User: The target is phosphatidylethanolamine-binding protein from Actinomycetes.

Target sequence: MPLLGKLLRRFRASEARSPLSRPEYSGGAAIEVTSPAFTDGAAIPQKHAGKGVGDNVSPALQWTGVPADAKQLVLIMDDLDVPMPKPLMHTIAVLEPDLGGLAEGELKPGTAGVRLVKAFGDTYVGPRPIPGHGPHHYRFSVFALDHRIGDDVADHNALLSAMTGHVVARGALTGTYER

Starting minibinder: GTEELERVFAEILRKGKPDQVYRAKVIAGEFHLKSEFTDSPRIKRMLYRKHLAALKEILREVN

Predicted structure:
Amino acid sequence: MPLLGKLLRRFRASEARSPLSRPEYSGGAAIEVTSPAFTDGAAIPQKHAGKGVGDNVSPALQWTGVPADAKQLVLIMDDLDVPMPKPLMHTIAVLEPDLGGLAEGELKPGTAGVRLVKAFGDTYVGPRPIPGHGPHHYRFSVFALDHRIGDDVADHNALLSAMTGHVVARGALTGTYER
Amino acid sequence: GTEELERVFAEILRKGKPDQVYRAKVIAGEFHLKSEFTDSPRIKRMLYRKHLAALKEILREVN
Repeated sequence: MPLLGKLLRRFRASEARSPLSRPEYSGGAAIEVTSPAFTDGAAIPQKHAGKGVGDNVSPALQWTGVPADAKQLVLIMDDLDVPMPKPLMHTIAVLEPDLGGLAEGELKPGTAGVRLVKAFGDTYVGPRPIPGHGPHHYRFSVFALDHRIGDDVADHNALLSAMTGHVVARGALTGTYER
Repeated sequence: GTEELERVFAEILRKGKPDQVYRAKVIAGEFHLKSEFTDSPRIKRMLYRKHLAALKEILREVN
């Protein structure tokens, strides 16, 4: 019986407490993010759930609206509903700006034009919400930057620092998963 | 395995003042997150003992 999840059911992260909600990351333009695997607000298929729940295979993603002069893209996947004060960044990838999407399973080390930066995971970490806690919203955000992100950016704190003041567009696709 | 932690947490939720309840929720959420994302049984046991002890400290304040 998933008693702990039920006891924590109303304790959920506040998106307002996310660093990504600060004005310096809002940008001036919108990016549209979509997936053939799920529509915005809909359930994420089990194959994309994390190890031990699904196959930990990243969903295919596509996006439009990246400004032509963007120098870098950053993809951040976060769980907006973890039973913690602020959302949990599962995965961070620095992407080449000419990429218009990622195929299924491509959010991993070795994919051309994709560099993983350490977050909670150092690769795609799919949904594994606490059983009995209700649905969690998993957000796949794409940010366009006006400068490149150096290879010395090794973790989420360094990434956020490097993004400060440089976001020119952003958008997200959000799906749900529940256990 | 986590039955005692769940019982202590539930008791704090029933009896605690708002600040005690909030602190307990943070401890329980942290326990779940850290325990779920390690495969080491030794680390899982260490996390369990640490977080249970912290919750018991709050329960003593409640009582």

Every verdict on binding here is computed from predicted structures, with nothing measured. For the first step, what does the binder swap L13->P do?

Expert: Predicted affinity is about the same, so the starting design remains the parent. Proline gives up leucine's contact with target L7, and binder F9 loses target L4. The contacts don't explain why this costs so little.

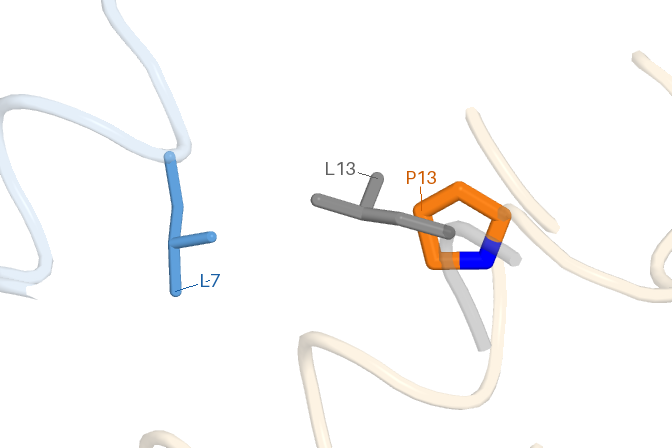
L13->P beside target L7, with the old side chain gray, the new one orange and the target blue. Only one of the repeated predictions is pictured each time, with dashes for its possible hydrogen bonds; the description keeps to bonds found in a majority of the models.

User: What about E6->K/Y22->L?

Expert: Computed binding goes down sharply. Binder position 6 shifts from target L3 to M1, and binder A10 loses target L7. Leucine cannot make tyrosine's hydrogen bond to target R17 and only grazes target F11. Either swap could be responsible.

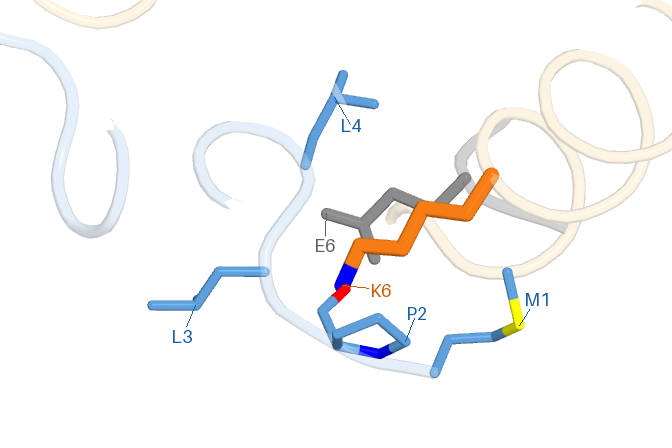
E6->K with target M1, P2, L3 and L4.

User: And E36->D alone?

Expert: Predicted affinity is lower. Aspartate keeps the backbone hydrogen bond with target R128 and the salt bridges to target R128 and R179. Its shorter reach may matter, but the contacts show no cause.

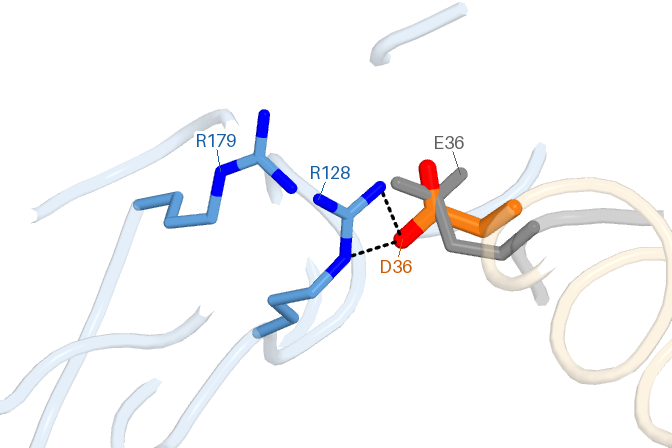
E36->D with target R128 and R179.

User: How does G29->P/E36->W fare?

Expert: It is far inferior by the score, and the binder cannot be placed reliably. Tryptophan removes the charge that pairs with target R128 and R179. Binder G29 only brushes target L8 and P83, but proline there may distort the second helix.

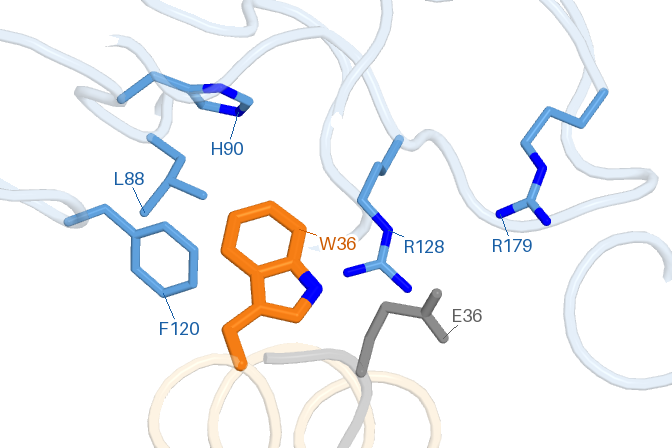
E36->W laid onto the parent's pose, near target L88, H90, F120, R128 and R179.

User: What happens with E6->M/V26->M?

Expert: Predicted affinity decreases greatly. Binder M6 reaches target M1 and L4 as well as L3, while binder M26 keeps target P85 but loses F11. Binder A10 also loses target L7, and binder L33 loses target M84 and F120. These nonpolar losses may outweigh the gains.

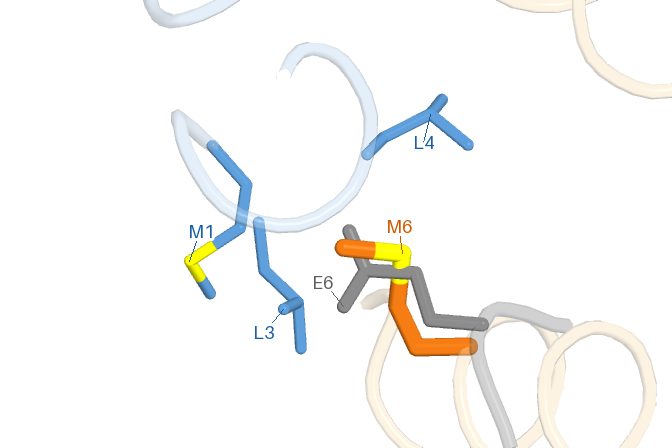
E6->M with target M1, L3 and L4.

User: And Y22->R/E36->D?

Expert: This pair is expected to hurt badly, and no dependable bound arrangement emerges. Arginine puts a positive charge where tyrosine hydrogen-bonds to target R17, so repulsion is plausible. E36->D is already unfavorable alone on this parent and may contribute.

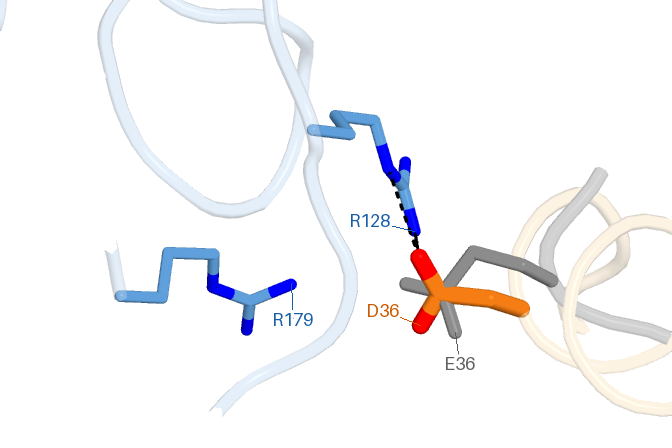
E36->D beside target R128 and R179.

User: What does E6->Y/K25->W give?

Expert: Computed binding goes down. Binder position 6 trades target L3 for L4. Tryptophan keeps lysine's contact with target F11, loses L8, and spreads over target P83, M84 and P85, hydrogen-bonding to the P83 backbone. Neighboring contacts rearrange: binder L13 moves from target L7 to F11, and binder A28 leaves target L8. Gains on the target's loops may not repay the losses on its helix.

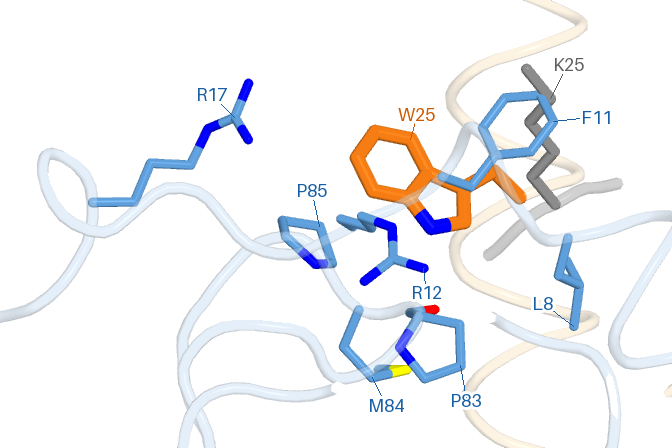
K25->W among target residues including L8, F11, P83, M84 and P85.

User: What does T2->I give?

Expert: Predicted affinity increases, and this becomes the parent. Threonine has no lasting target contact, whereas isoleucine rests against target L4, probably a good match between nonpolar side chains. Binder E6 also gains a hydrogen bond to that leucine's backbone. The gain comes even though binder E36 loses its salt bridge to target R179 and binder F37 loses target R128.

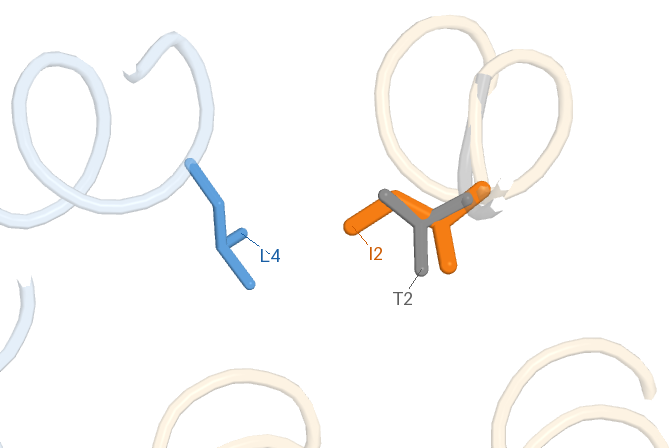
T2->I with target L4.

User: How about G29->I/F37->W?

Expert: Predicted affinity is much lower, with no trustworthy placement of the binder. Isoleucine may crowd the space glycine leaves near target L8 and P83, or tryptophan may not fit where phenylalanine meets target F120. This step cannot separate the two.

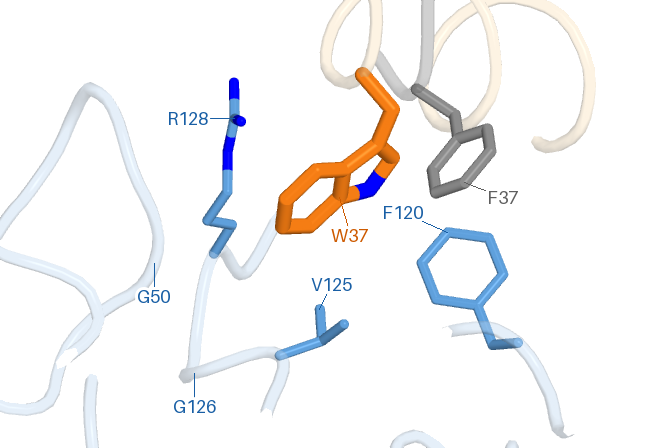
F37->W near target G50, F120, V125, G126 and R128.

User: And L33->E?

Expert: Computed binding goes down steeply. Leucine lies against target M84 and F120, while glutamate shifts to target V82 and P83. A charge probably suits this nonpolar patch poorly. Binder E36 regains target R179, but binder E6 loses its hydrogen bond to target L4, and binder A10 loses target L7.

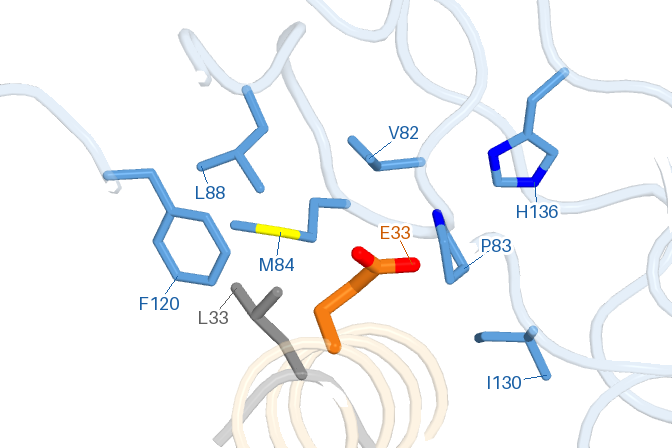
L33->E among target residues including V82, P83, M84, L88 and F120.

User: What comes of V21->A/E36->D?

Expert: The pair is superior by the score and joins T2->I in the parent. Neither valine nor alanine at binder position 21 holds a target contact, and aspartate keeps glutamate's backbone hydrogen bond and salt bridge with target R128. The contacts leave the gain unexplained. E36->D alone is unfavorable on the starting design, but the parent differs here, so neither swap can take the credit.

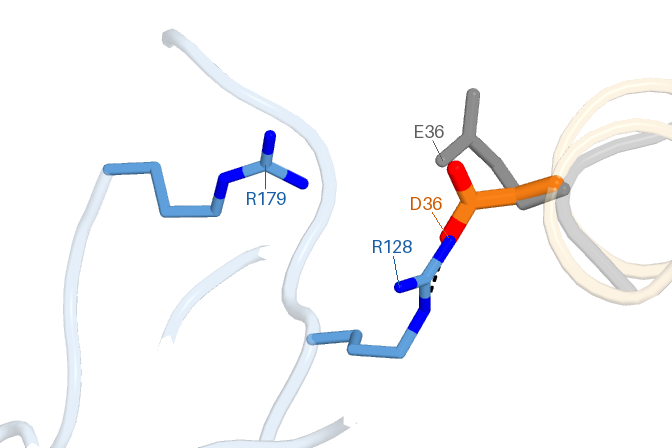
E36->D shown with target R128 and R179.

User: What about F9->L?

Expert: Computed binding goes up, making this the new parent. Phenylalanine spans target L4, L7 and L8, while leucine touches only L7. Elsewhere, contacts form or return between binder I2 and target L4, binder V26 and target P85, and binder E30 and target M84. Binder F31 loses target L4, and binder L33 loses target L88 and F120. A smaller side chain that is still nonpolar may let the helices settle differently.

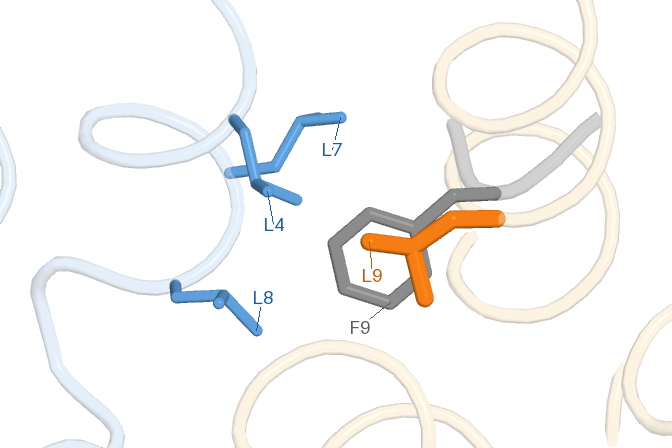
F9->L with target L4, L7 and L8.

User: And L9->K at the same position?

Expert: That swap is expected to hurt greatly, and the binder's position becomes uncertain. Leucine sits against target L7, so lysine would presumably bring a charge into the leucine-rich face of that helix.

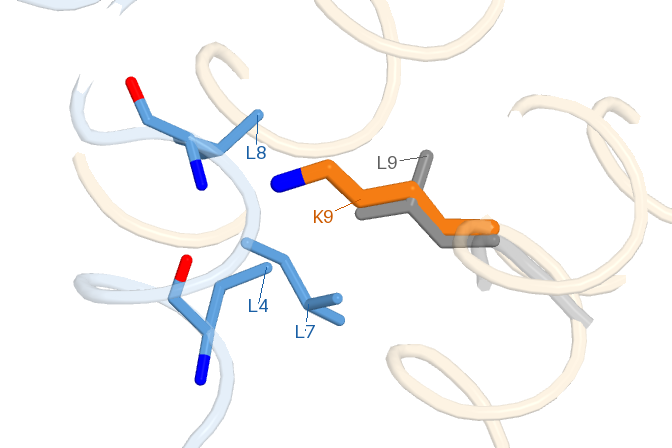
L9->K laid onto the parent's pose, beside target L4, L7 and L8.

User: What does H32->Y do?

Expert: Predicted affinity is essentially unchanged, and the parent stays. Tyrosine keeps histidine's contact with target I130, reaches target P131, and hydrogen-bonds to target R179 and the R128 backbone. These extra contacts bring no clear benefit, for reasons that aren't evident.

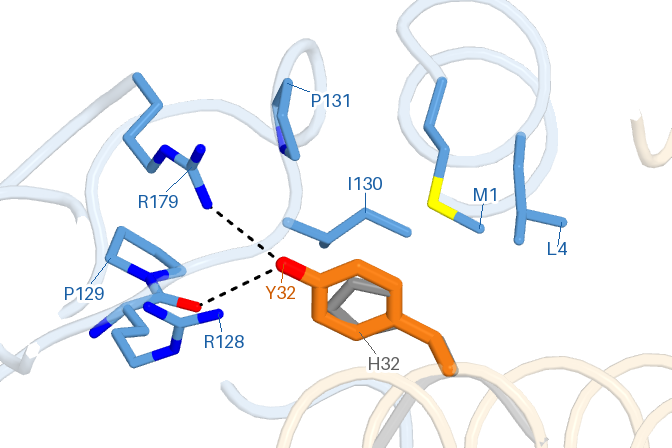
H32->Y near target residues including R128, I130, P131 and R179.

User: How does E6->W/D36->E compare?

Expert: It is far inferior by the score. Tryptophan touches target M1 in addition to L3 and L4, but drops the hydrogen bond to the L4 backbone. Binder position 36 keeps its bonds with target R128. Binder L33 regains target L88 and F120, while binder I2 loses target L4 and binder E30 loses target M84. Disruption around target L4 is a plausible cause, though neither swap is isolated.

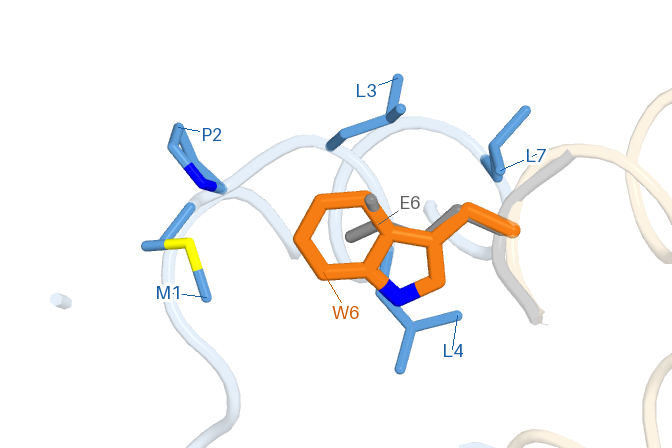
E6->W with target M1, P2, L3, L4 and L7.

User: And Y22->M/K25->V?

Expert: Predicted affinity decreases sharply. Methionine still meets target F11 but lacks the hydrogen bond to target R17. Valine keeps lysine's contacts with target L8 and F11 and adds P83. Among other shifts, binder V26 loses target F11 and binder L33 trades target M84 for L88 and F120. The missing hydrogen bond may matter, but the second swap clouds that inference.

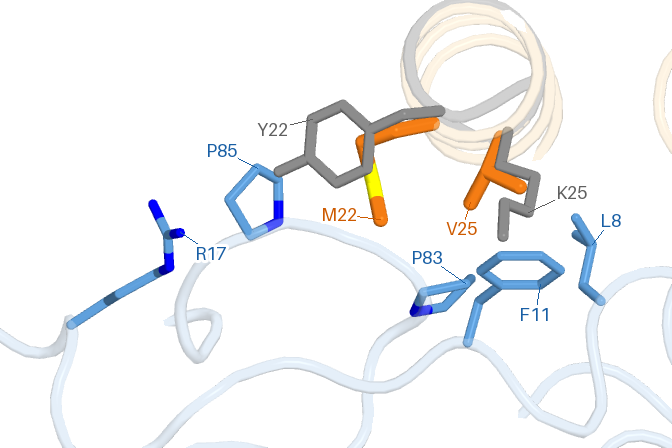
Y22->M/K25->V with target L8, F11, R17, P83 and P85.

User: Which design is best overall, and what does this target want?

Expert: The best carries T2->I/F9->L/V21->A/E36->D. Its predicted affinity is far higher than the starting design's, and its interface is modelled with confidence.

Final sequence: GIEELERVLAEILRKGKPDQAYRAKVIAGEFHLKSDFTDSPRIKRMLYRKHLAALKEILREVN

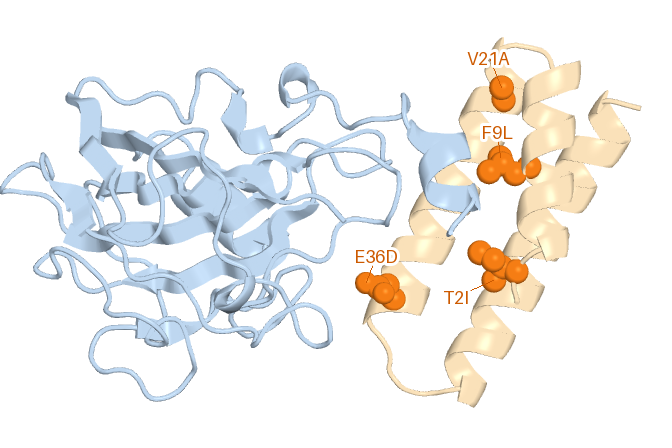
The final complex, with the target pale blue, the binder pale orange and side chains that differ from the start as orange spheres.

The predictions favor nonpolar cover for the target's leucine-rich helix: binder I2 on target L4, binder L9, A10 and L13 on target L7, and binder A28 on target L8. Leucine is preferred to phenylalanine at binder position 9, while position 13 tolerates proline. Further along, binder K25 and V26 meet target F11, binder L33 covers target V82 and M84, and binder F37 meets target F120.

Polar links complete the modelled interface: binder E6 to the target L4 backbone, binder Y22 to target R17, binder D39 to target K51, and an acid at binder position 36 to target R128. Which acid is preferable may depend on the surrounding sequence.

The predictions argue most directly against charges at nonpolar sites, namely lysine at binder position 9 and glutamate at 33. They also favor keeping binder E6, Y22, K25, V26, G29 and F37, although that evidence comes only from paired swaps.